# Minibinder edits against allene oxide cyclase

The target was allene oxide cyclase from an Actinomycetes bacterium, possibly a single domain of it.

Target sequence: MRKTLLAVTAGLGLGLIGGSATLGSTELTKPGTIRLTTRGLAEQFVDRAGPGRGAGDMIVIRELLYNKAITRKAIGHAELVCTYTGEFSRQCNGTFSLPRGKIVVAGALVYRQFYVLAVVGGTGLYDNVRGSLTVTLLERSPRRDLVFFRLIV

Starting binder sequence: SAKEILEEIQEDALEIAKETKDPKLAMRYAKAESIIFFLLEFGGEPPDNVDEFLKNYDEYIDESNIEAKKVVKLMLKSFDELEEKIKELLK

The predicted pose of the binder on its target:
């Protein structure tokens, strides 16, 4: 986060909540966060470029989304489609479907357990959203990831 | 504050431990969330994985960044405290 305006927002959060006429187009005082865990539902490799994983191959990923209580009922799902740009790299697009709307992500990733994608938009509650998505592996079997959105509206 | 965020992460990890009965998963969650918080607060590229960060965190901290050093020490202390809390919870 850029720290240029932190002093303006940290000390006044309560004063702005009381149904105030906080006017204007002031940027959000701090980013919203959404923390989810996932459970892998399906991962389907589409071999379009010959043997092995290489440029032009695709992978389709489907996941169930949970709040932090992993054993509770799923609250949504995600679908991602990635096109390989090399053996260890791919360009991904995905949508996270939640009860109040959808969050759309995109970006390149290199094979590793931590990765970051851009939040490029959304629908419903998340209309006009920007930000980042950070993902990391929690468990391999069953596949579970931590998904951390940092959102700016 | 960092302390408040780490306390929230502990509470979330305890809920996971209670729901799953899996102390390793709960600890992995707390470590992963704390590392993400650290990277968002202080910048830097994501590590390859949780273990690599915790083993080599000095490589992710500018030597002059006293605040980042303090936060990592708080993180490590929080993990020790949480491990004991999880053991007691699942006893």
């Amino acid at each position: 986060m850029r720290k240029t305006l932190l002093a303006v927002t940290a000390g006044l959060g309560l004063g702005l909540i009381g149904g105030s006429a906080t006017l204007g187009s002031t940027e959000l005082t701090k980013p919203g966060t959404i923390r989810l865990t996932t459970r892998g539902l399906a991962e389907q490799f589409v071999d379009r470029a010959g043997p092995g994983r290489g440029a032009g191959d695709m992978i389709v990923i489907r996941e169930l989304l949970y709040n932090k209580a992993i054993t509770r009922k799923a609250i949504g799902h995600a679908e991602l489609v990635c096109t390989y740009t090399g053996e260890f790299s791919r360009q991904c697009n995905g949508t996270f479907s939640l009860p109040r709307g959808k969050i759309v992500v995109a970006g390149a990733l290199v094979y590793r357990q931590f990765y970051v994608l851009a939040v490029v938009g959304g629908t419903g509650l998340y209309d006009n959203v920007r930000g980042s998505l950070t993902v990391t592996l929690l468990e391999r079997s069953p596949r579970r990831d931590l998904v951390f959105f940092r959102l700016i509206v | 504050s960092a302390k408040e965020i780490l306390e929230e992460i502990q509470e979330d990890a305890l809920e996971i431990a209670k729901e799953t009965k899996d102390p390793k998963l709960a600890m992995r969650y707390a470590k992963a969330e704390s590392i993400i918080f650290f990277l968002l607060e202080f910048g830097g590229e994501p590590p390859d994985n949780v273990d690599e960060f915790l083993k080599n965190y000095d490589e992710y901290i500018d030597e002059s960044n006293i605040e980042a050093k303090k936060v990592v020490k708080l993180m490590l202390k929080s993990f020790d405290e949480l491990e004991e809390k999880i053991k007691e919870l699942l006893k």

All structures and binding effects here were computed rather than measured, so however reasonable they look, they remain predictions.

## Design 1: R28→Q

With R28→Q in helix 2, predicted affinity rose. The arginine had hydrogen-bonded to target Q113 and the backbone of L137 while resting against L138. Glutamine gave up only the Q113 bond, and binder L25 and Y29 now reached L138 too. A shorter, neutral side chain may have let the helix settle closer. This design became the parent sequence.

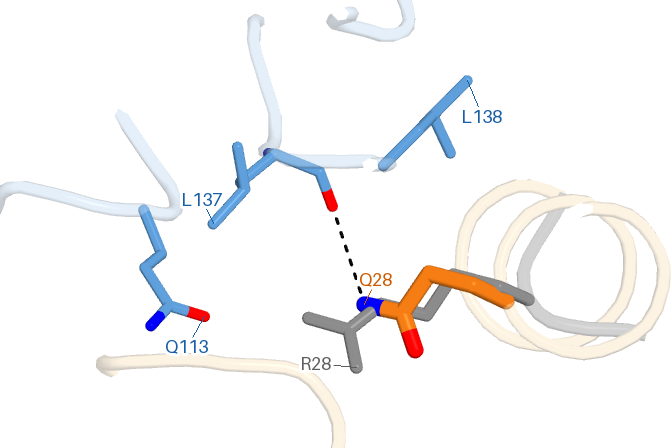
R28→Q beside target Q113, L137 and L138, with the old side chain gray, the new one orange and target residues blue. Only one of the repeated predictions is pictured each time, with dashes for its possible hydrogen bonds; a bond that most other predictions lack is treated as absent in the text.

## Design 2: F37→Y

F37→Y, also in helix 2, made the design much less likely to bind, by the model. Phenylalanine had only grazed target M1, and the tyrosine variant could not be placed reliably. The added hydroxyl may have been awkward to bury, but so faint a contact did not explain the drop. The edit was discarded.

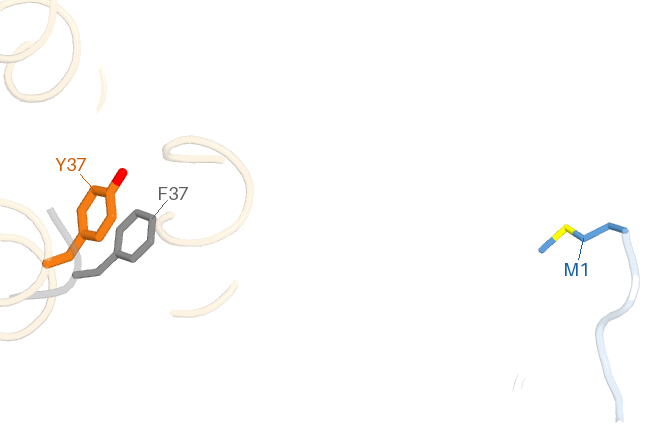
F37→Y near target M1.

## Design 3: E15→Q + L25→F + E41→D + V50→A

The combination E15→Q + L25→F + E41→D + V50→A was expected to be a far weaker binder. In the parent sequence, L25 lay against target I70, L138 and R144, and V50 against F114, while E15 and E41 contributed little contact. The variant had no dependable binding geometry, so no single edit could be blamed. None was kept.

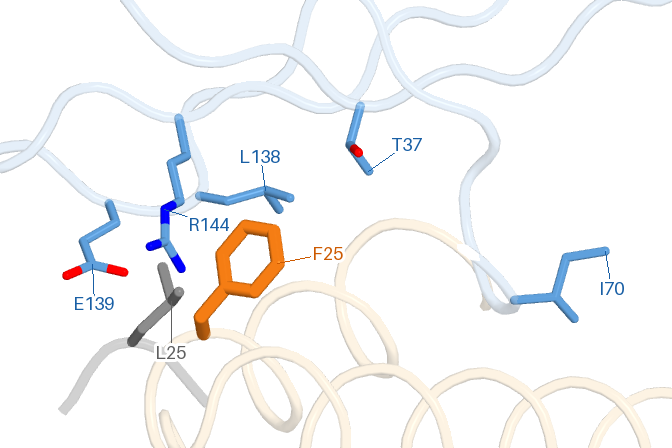
L25→F among target T37, I70, L138, E139 and R144.

## Design 4: N49→Y

Predicted affinity fell with N49→Y, in the loop before helix 3. Both side chains leaned on target Q113, and binder D48 gained a contact with R112. The ring found no new partner, but the contacts gave no clear reason for the decline. N49 stayed.

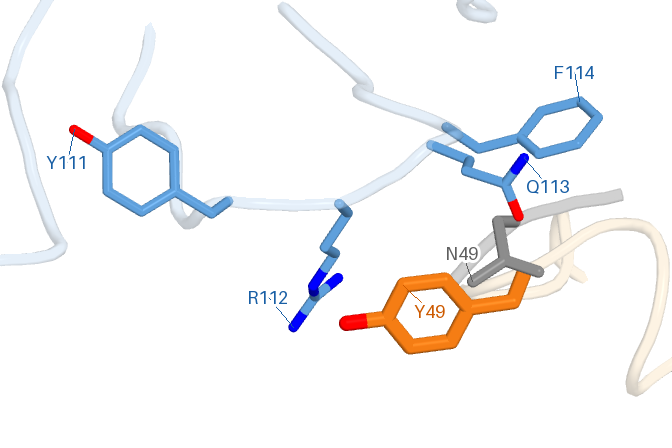
N49→Y beside target Y111, R112, Q113 and F114.

## Design 5: E19→R + L25→E + E41→A + P46→H

After E19→R + L25→E + E41→A + P46→H, predicted affinity fell sharply. Binder E19 had formed a salt bridge with target R72, and L25 had touched nonpolar I70 and L138. E41 and P46 had been marginal. Reversing the first charge and adding another beside nonpolar residues could both have hurt, but the model found no trustworthy placement to show it. The set was dropped.

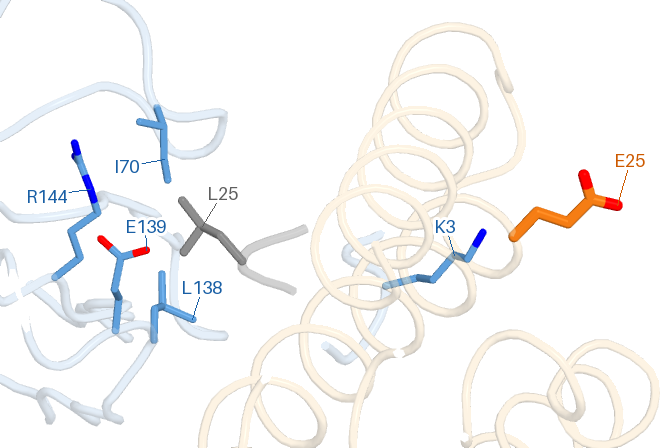
L25→E, overlaid on the earlier design's pose, with target K3, I70, L138, E139 and R144.

## Design 6: F37→L

F37→L was expected to give a stronger binder. Where phenylalanine had brushed target M1, leucine nestled against F148. Binder L40 gained a backbone hydrogen bond to R150, though E33 lost touch with L146. Given the tyrosine result, this position seemed to suit a smaller, wholly nonpolar side chain. The edit joined the parent sequence.

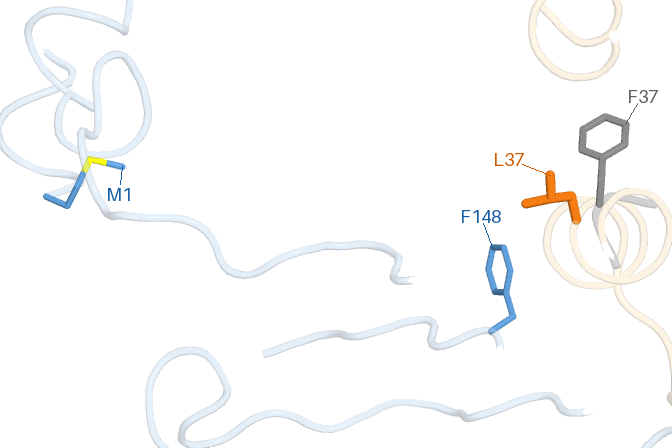
F37→L with target M1 and F148.

## Design 7: K21→G + E33→L + P46→L + V50→A

By the model, K21→G + E33→L + P46→L + V50→A made binding more likely. Binder L33 gave up glutamate's salt bridge with target R35 but still lay against R35 and F148, and added L146. In the loop, L46 kept proline's contact with F114, traded V116 for T134 and made a backbone hydrogen bond to R112. A50 stayed on F114 and gained a backbone bond to Q113. Position 21 had no stable contact either way.

Elsewhere, binder Q28 switched its hydrogen bond from L137 to Q113, Y29 bonded to R35, and A32 met F114, while I36 left L146 and L40 lost its bond to R150. Better nonpolar coverage of the target's strands may have outweighed the lost salt bridge, though no edit could be credited alone. All four entered the parent sequence.

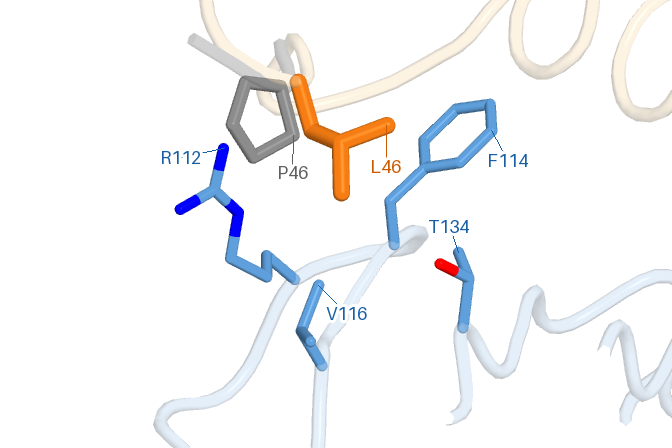
P46→L, with the old binder overlaid on the new pose, beside target R112, F114, V116 and T134.

## Design 8: A32→S

A32→S in helix 2 lowered predicted affinity. Alanine had fitted against target F114 and T136, whereas serine only skimmed them and their neighbors. Binder Q28 and A50 lost their hydrogen bonds to Q113, and L46 left T134. A hydroxyl in this snug spot probably loosened the surrounding fit, and alanine was retained.

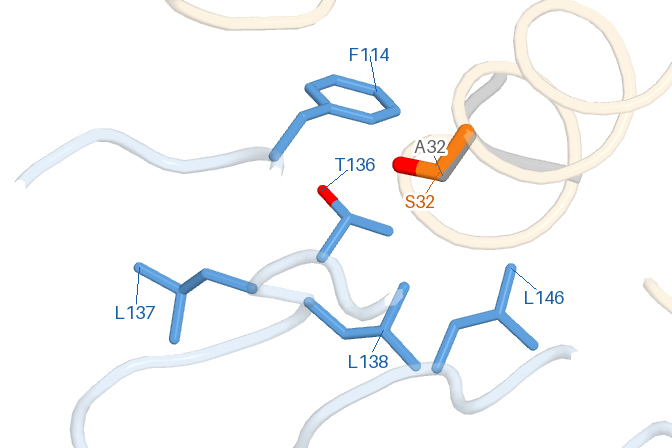
A32→S among target F114, T136, L137, L138 and L146.

## Design 9: E8→I + D12→Y + L25→H + L46→E

Binding became far less likely, by the model, with E8→I + D12→Y + L25→H + L46→E. Binder E8 had lacked a lasting contact, but D12 had paired with target R35, L25 had covered L138 and R144, and L46 had covered F114 and T134. Losing the salt bridge or putting a charge beside F114 could have been costly, but no reliable complex emerged to tell. The parent sequence stood.

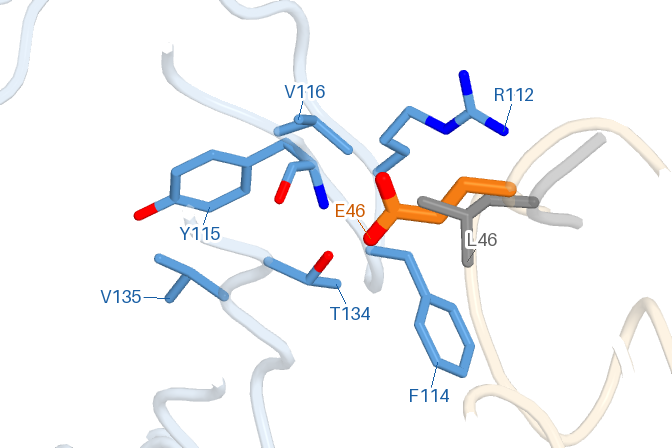
L46→E, overlaid on the earlier design's pose, with target R112, F114, Y115, V116, T134 and V135.

## Design 10: D12→E + E19→Q + L40→W + P47→D

D12→E + E19→Q + L40→W + P47→D brought a large fall in predicted affinity. Binder E12 kept the salt bridge to target R35 and added one to K68, Q19 remained peripheral, and W40 touched F148 and R150 as leucine had. D47 met Y111, losing proline's contact with F114 and backbone bond to R112.

The binder shifted, A32 left F114, and Q28 and Y29 lost hydrogen bonds. The added salt bridges, including one from binder E8 to R35, apparently could not offset the disturbed fit. These edits were set aside.

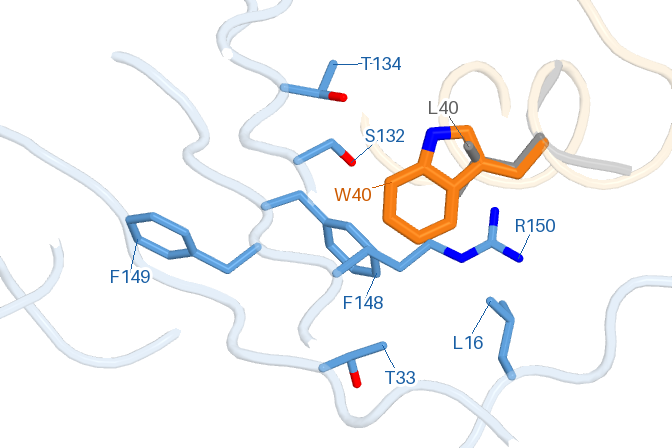
L40→W, with the old binder overlaid on the new pose, among target L16, T33, S132, T134, F148, F149 and R150.

## Design 11: L40→Q

L40→Q left predicted affinity essentially unchanged. Leucine had touched target F148 and R150, and glutamine kept only R150. This suggested that the F148 contact from this end of helix 2 was dispensable. The parent sequence kept leucine.

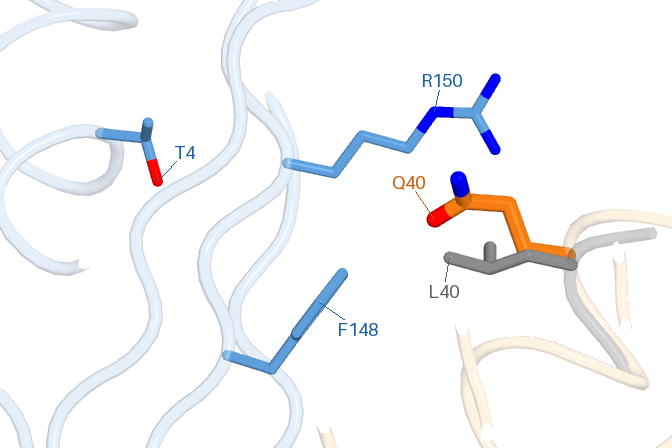
L40→Q near target T4, F148 and R150.

## Design 12: E19→Y + I35→F + I36→V + L40→M

A much weaker binder was expected from E19→Y + I35→F + I36→V + L40→M. Binder Y19, F35 and M40 had the same partners as their predecessors, but the shorter V36 held target T134 and F148 without reaching F114. The binder moved, and although L39 gained F114, A32 lost it, L25 left L138 and Q28 lost its bond to Q113. Side-chain size seemed to matter around F114 even with nonpolar replacements. Nothing was carried forward.

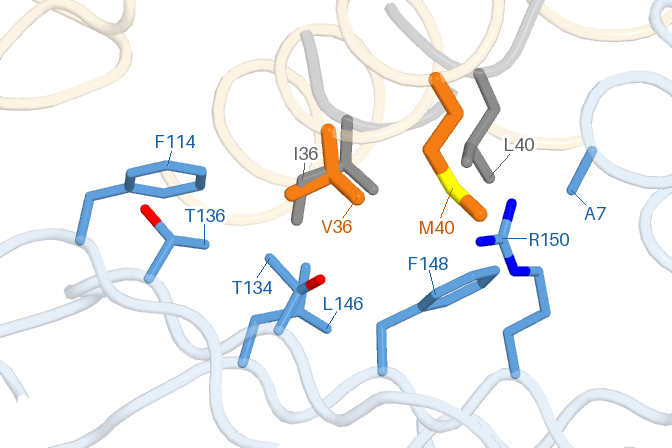
I36→V and L40→M with target A7, F114, T134, T136, L146, F148 and R150.

## Design 13: D12→Q + I16→W + L25→Y + D48→Y

Predicted affinity declined with D12→Q + I16→W + L25→Y + D48→Y. Binder D12's salt bridge with target R35 became a hydrogen bond, and D48's with R112 became a simple contact, though its backbone bond to Q113 survived. W16 added K68 to isoleucine's contact with A69, and Y25 kept leucine's partners. The rings may not have compensated for the lost charge pairing, and the edits were rejected.

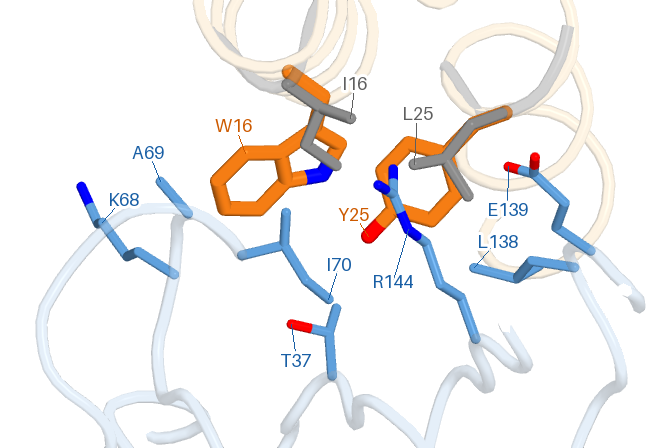
L25→Y and I16→W with target T37, K68, A69, I70, L138, E139 and R144.

## Design 14: I5→A

With I5→A in helix 1, the design was about as likely to bind as the parent sequence, by the model. Neither residue made lasting contact with the target, and a new salt bridge from binder E8 to target K68 brought no evident benefit. I5 remained.

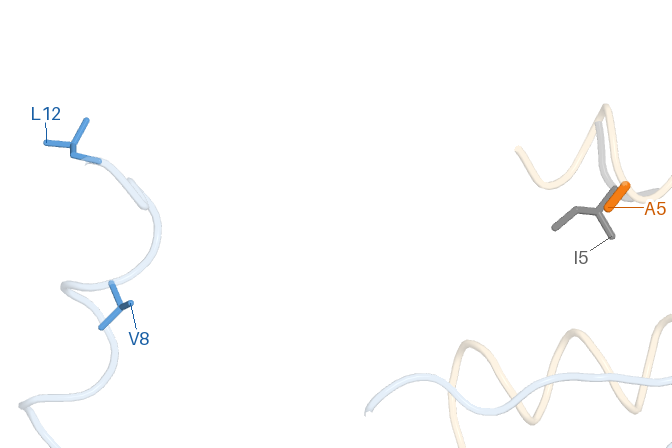
I5→A near target V8 and L12.

## Design 15: D22→N

Predicted affinity held roughly steady after D22→N, in the loop following helix 1. Aspartate had sat near the like-charged target E139, and asparagine hydrogen-bonded to it instead. Water may have screened the original repulsion, leaving little to gain. The edit was not adopted.

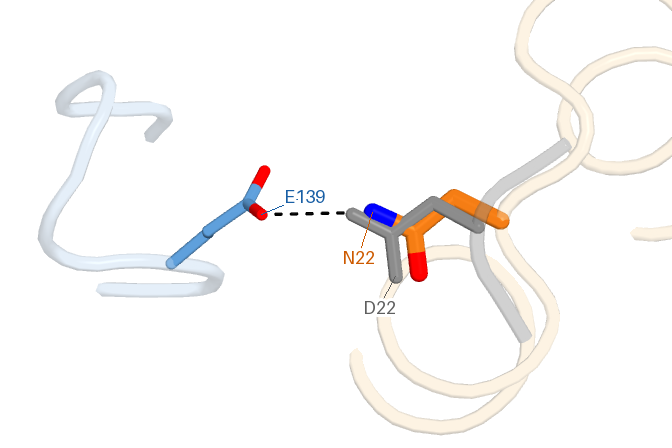
D22→N beside target E139.

## Design 16: I16→F + E19→H + I36→T + E41→D

I16→F + E19→H + I36→T + E41→D was expected to be a weaker binder. Binder F16 and H19 kept the old contacts, and D41 gained a salt bridge with target R150. T36, like valine earlier, no longer reached F114. Despite some gains elsewhere, binder A32 also left F114, and Q28 and Y29 left L138. Thinner nonpolar contact was a plausible cause, though no edit was isolated. The parent sequence was unchanged.

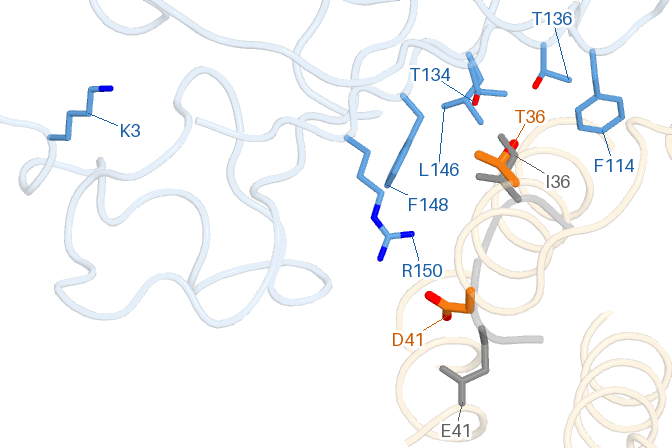
I36→T and E41→D with target K3, F114, T134, T136, L146, F148 and R150.

## Final sequence and what the predictions favor

Design 7 was the best overall, carrying K21→G + R28→Q + E33→L + F37→L + P46→L + V50→A. It had a confidently modelled interface and was expected to be a far stronger binder than the starting sequence.

Final binder sequence: SAKEILEEIQEDALEIAKETGDPKLAMQYAKALSIILFLLEFGGELPDNADEFLKNYDEYIDESNIEAKKVVKLMLKSFDELEEKIKELLK

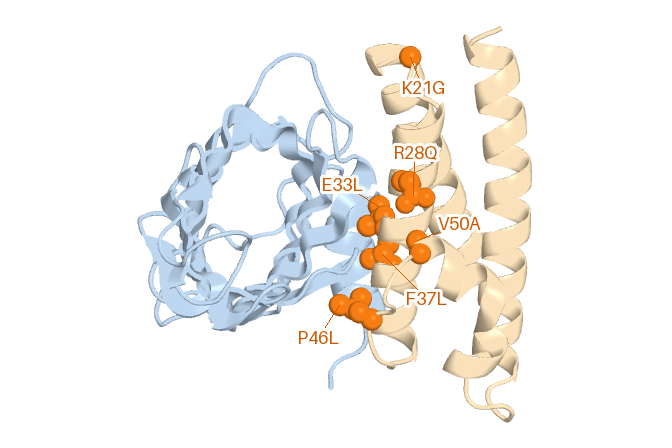
The whole final complex, with the target pale blue, the binder pale orange and side chains that differ from the start as orange spheres.

The predictions favored a close nonpolar fit between helix 2, the following loop and the target's strands. Binder A32, I35, I36, L46, P47 and A50 surrounded target F114, while L33 and L37 covered F148, and L25, Q28 and Y29 covered L138. Single edits supported glutamine over arginine at binder position 28, alanine over serine at 32, leucine over an aromatic ring at 37, and asparagine over tyrosine at 49.

Around this core, the favored design paired binder D12 with target R35 and D48 with R112, and made backbone hydrogen bonds from positions 46 to 50 to R112 and Q113. Positions 5, 22 and 40 tolerated the single edits tried. The predictions argued against polar groups beside F114 and, less firmly because those edits came in groups, against shrinking I36, replacing L25 or removing the charges of D12 and D48.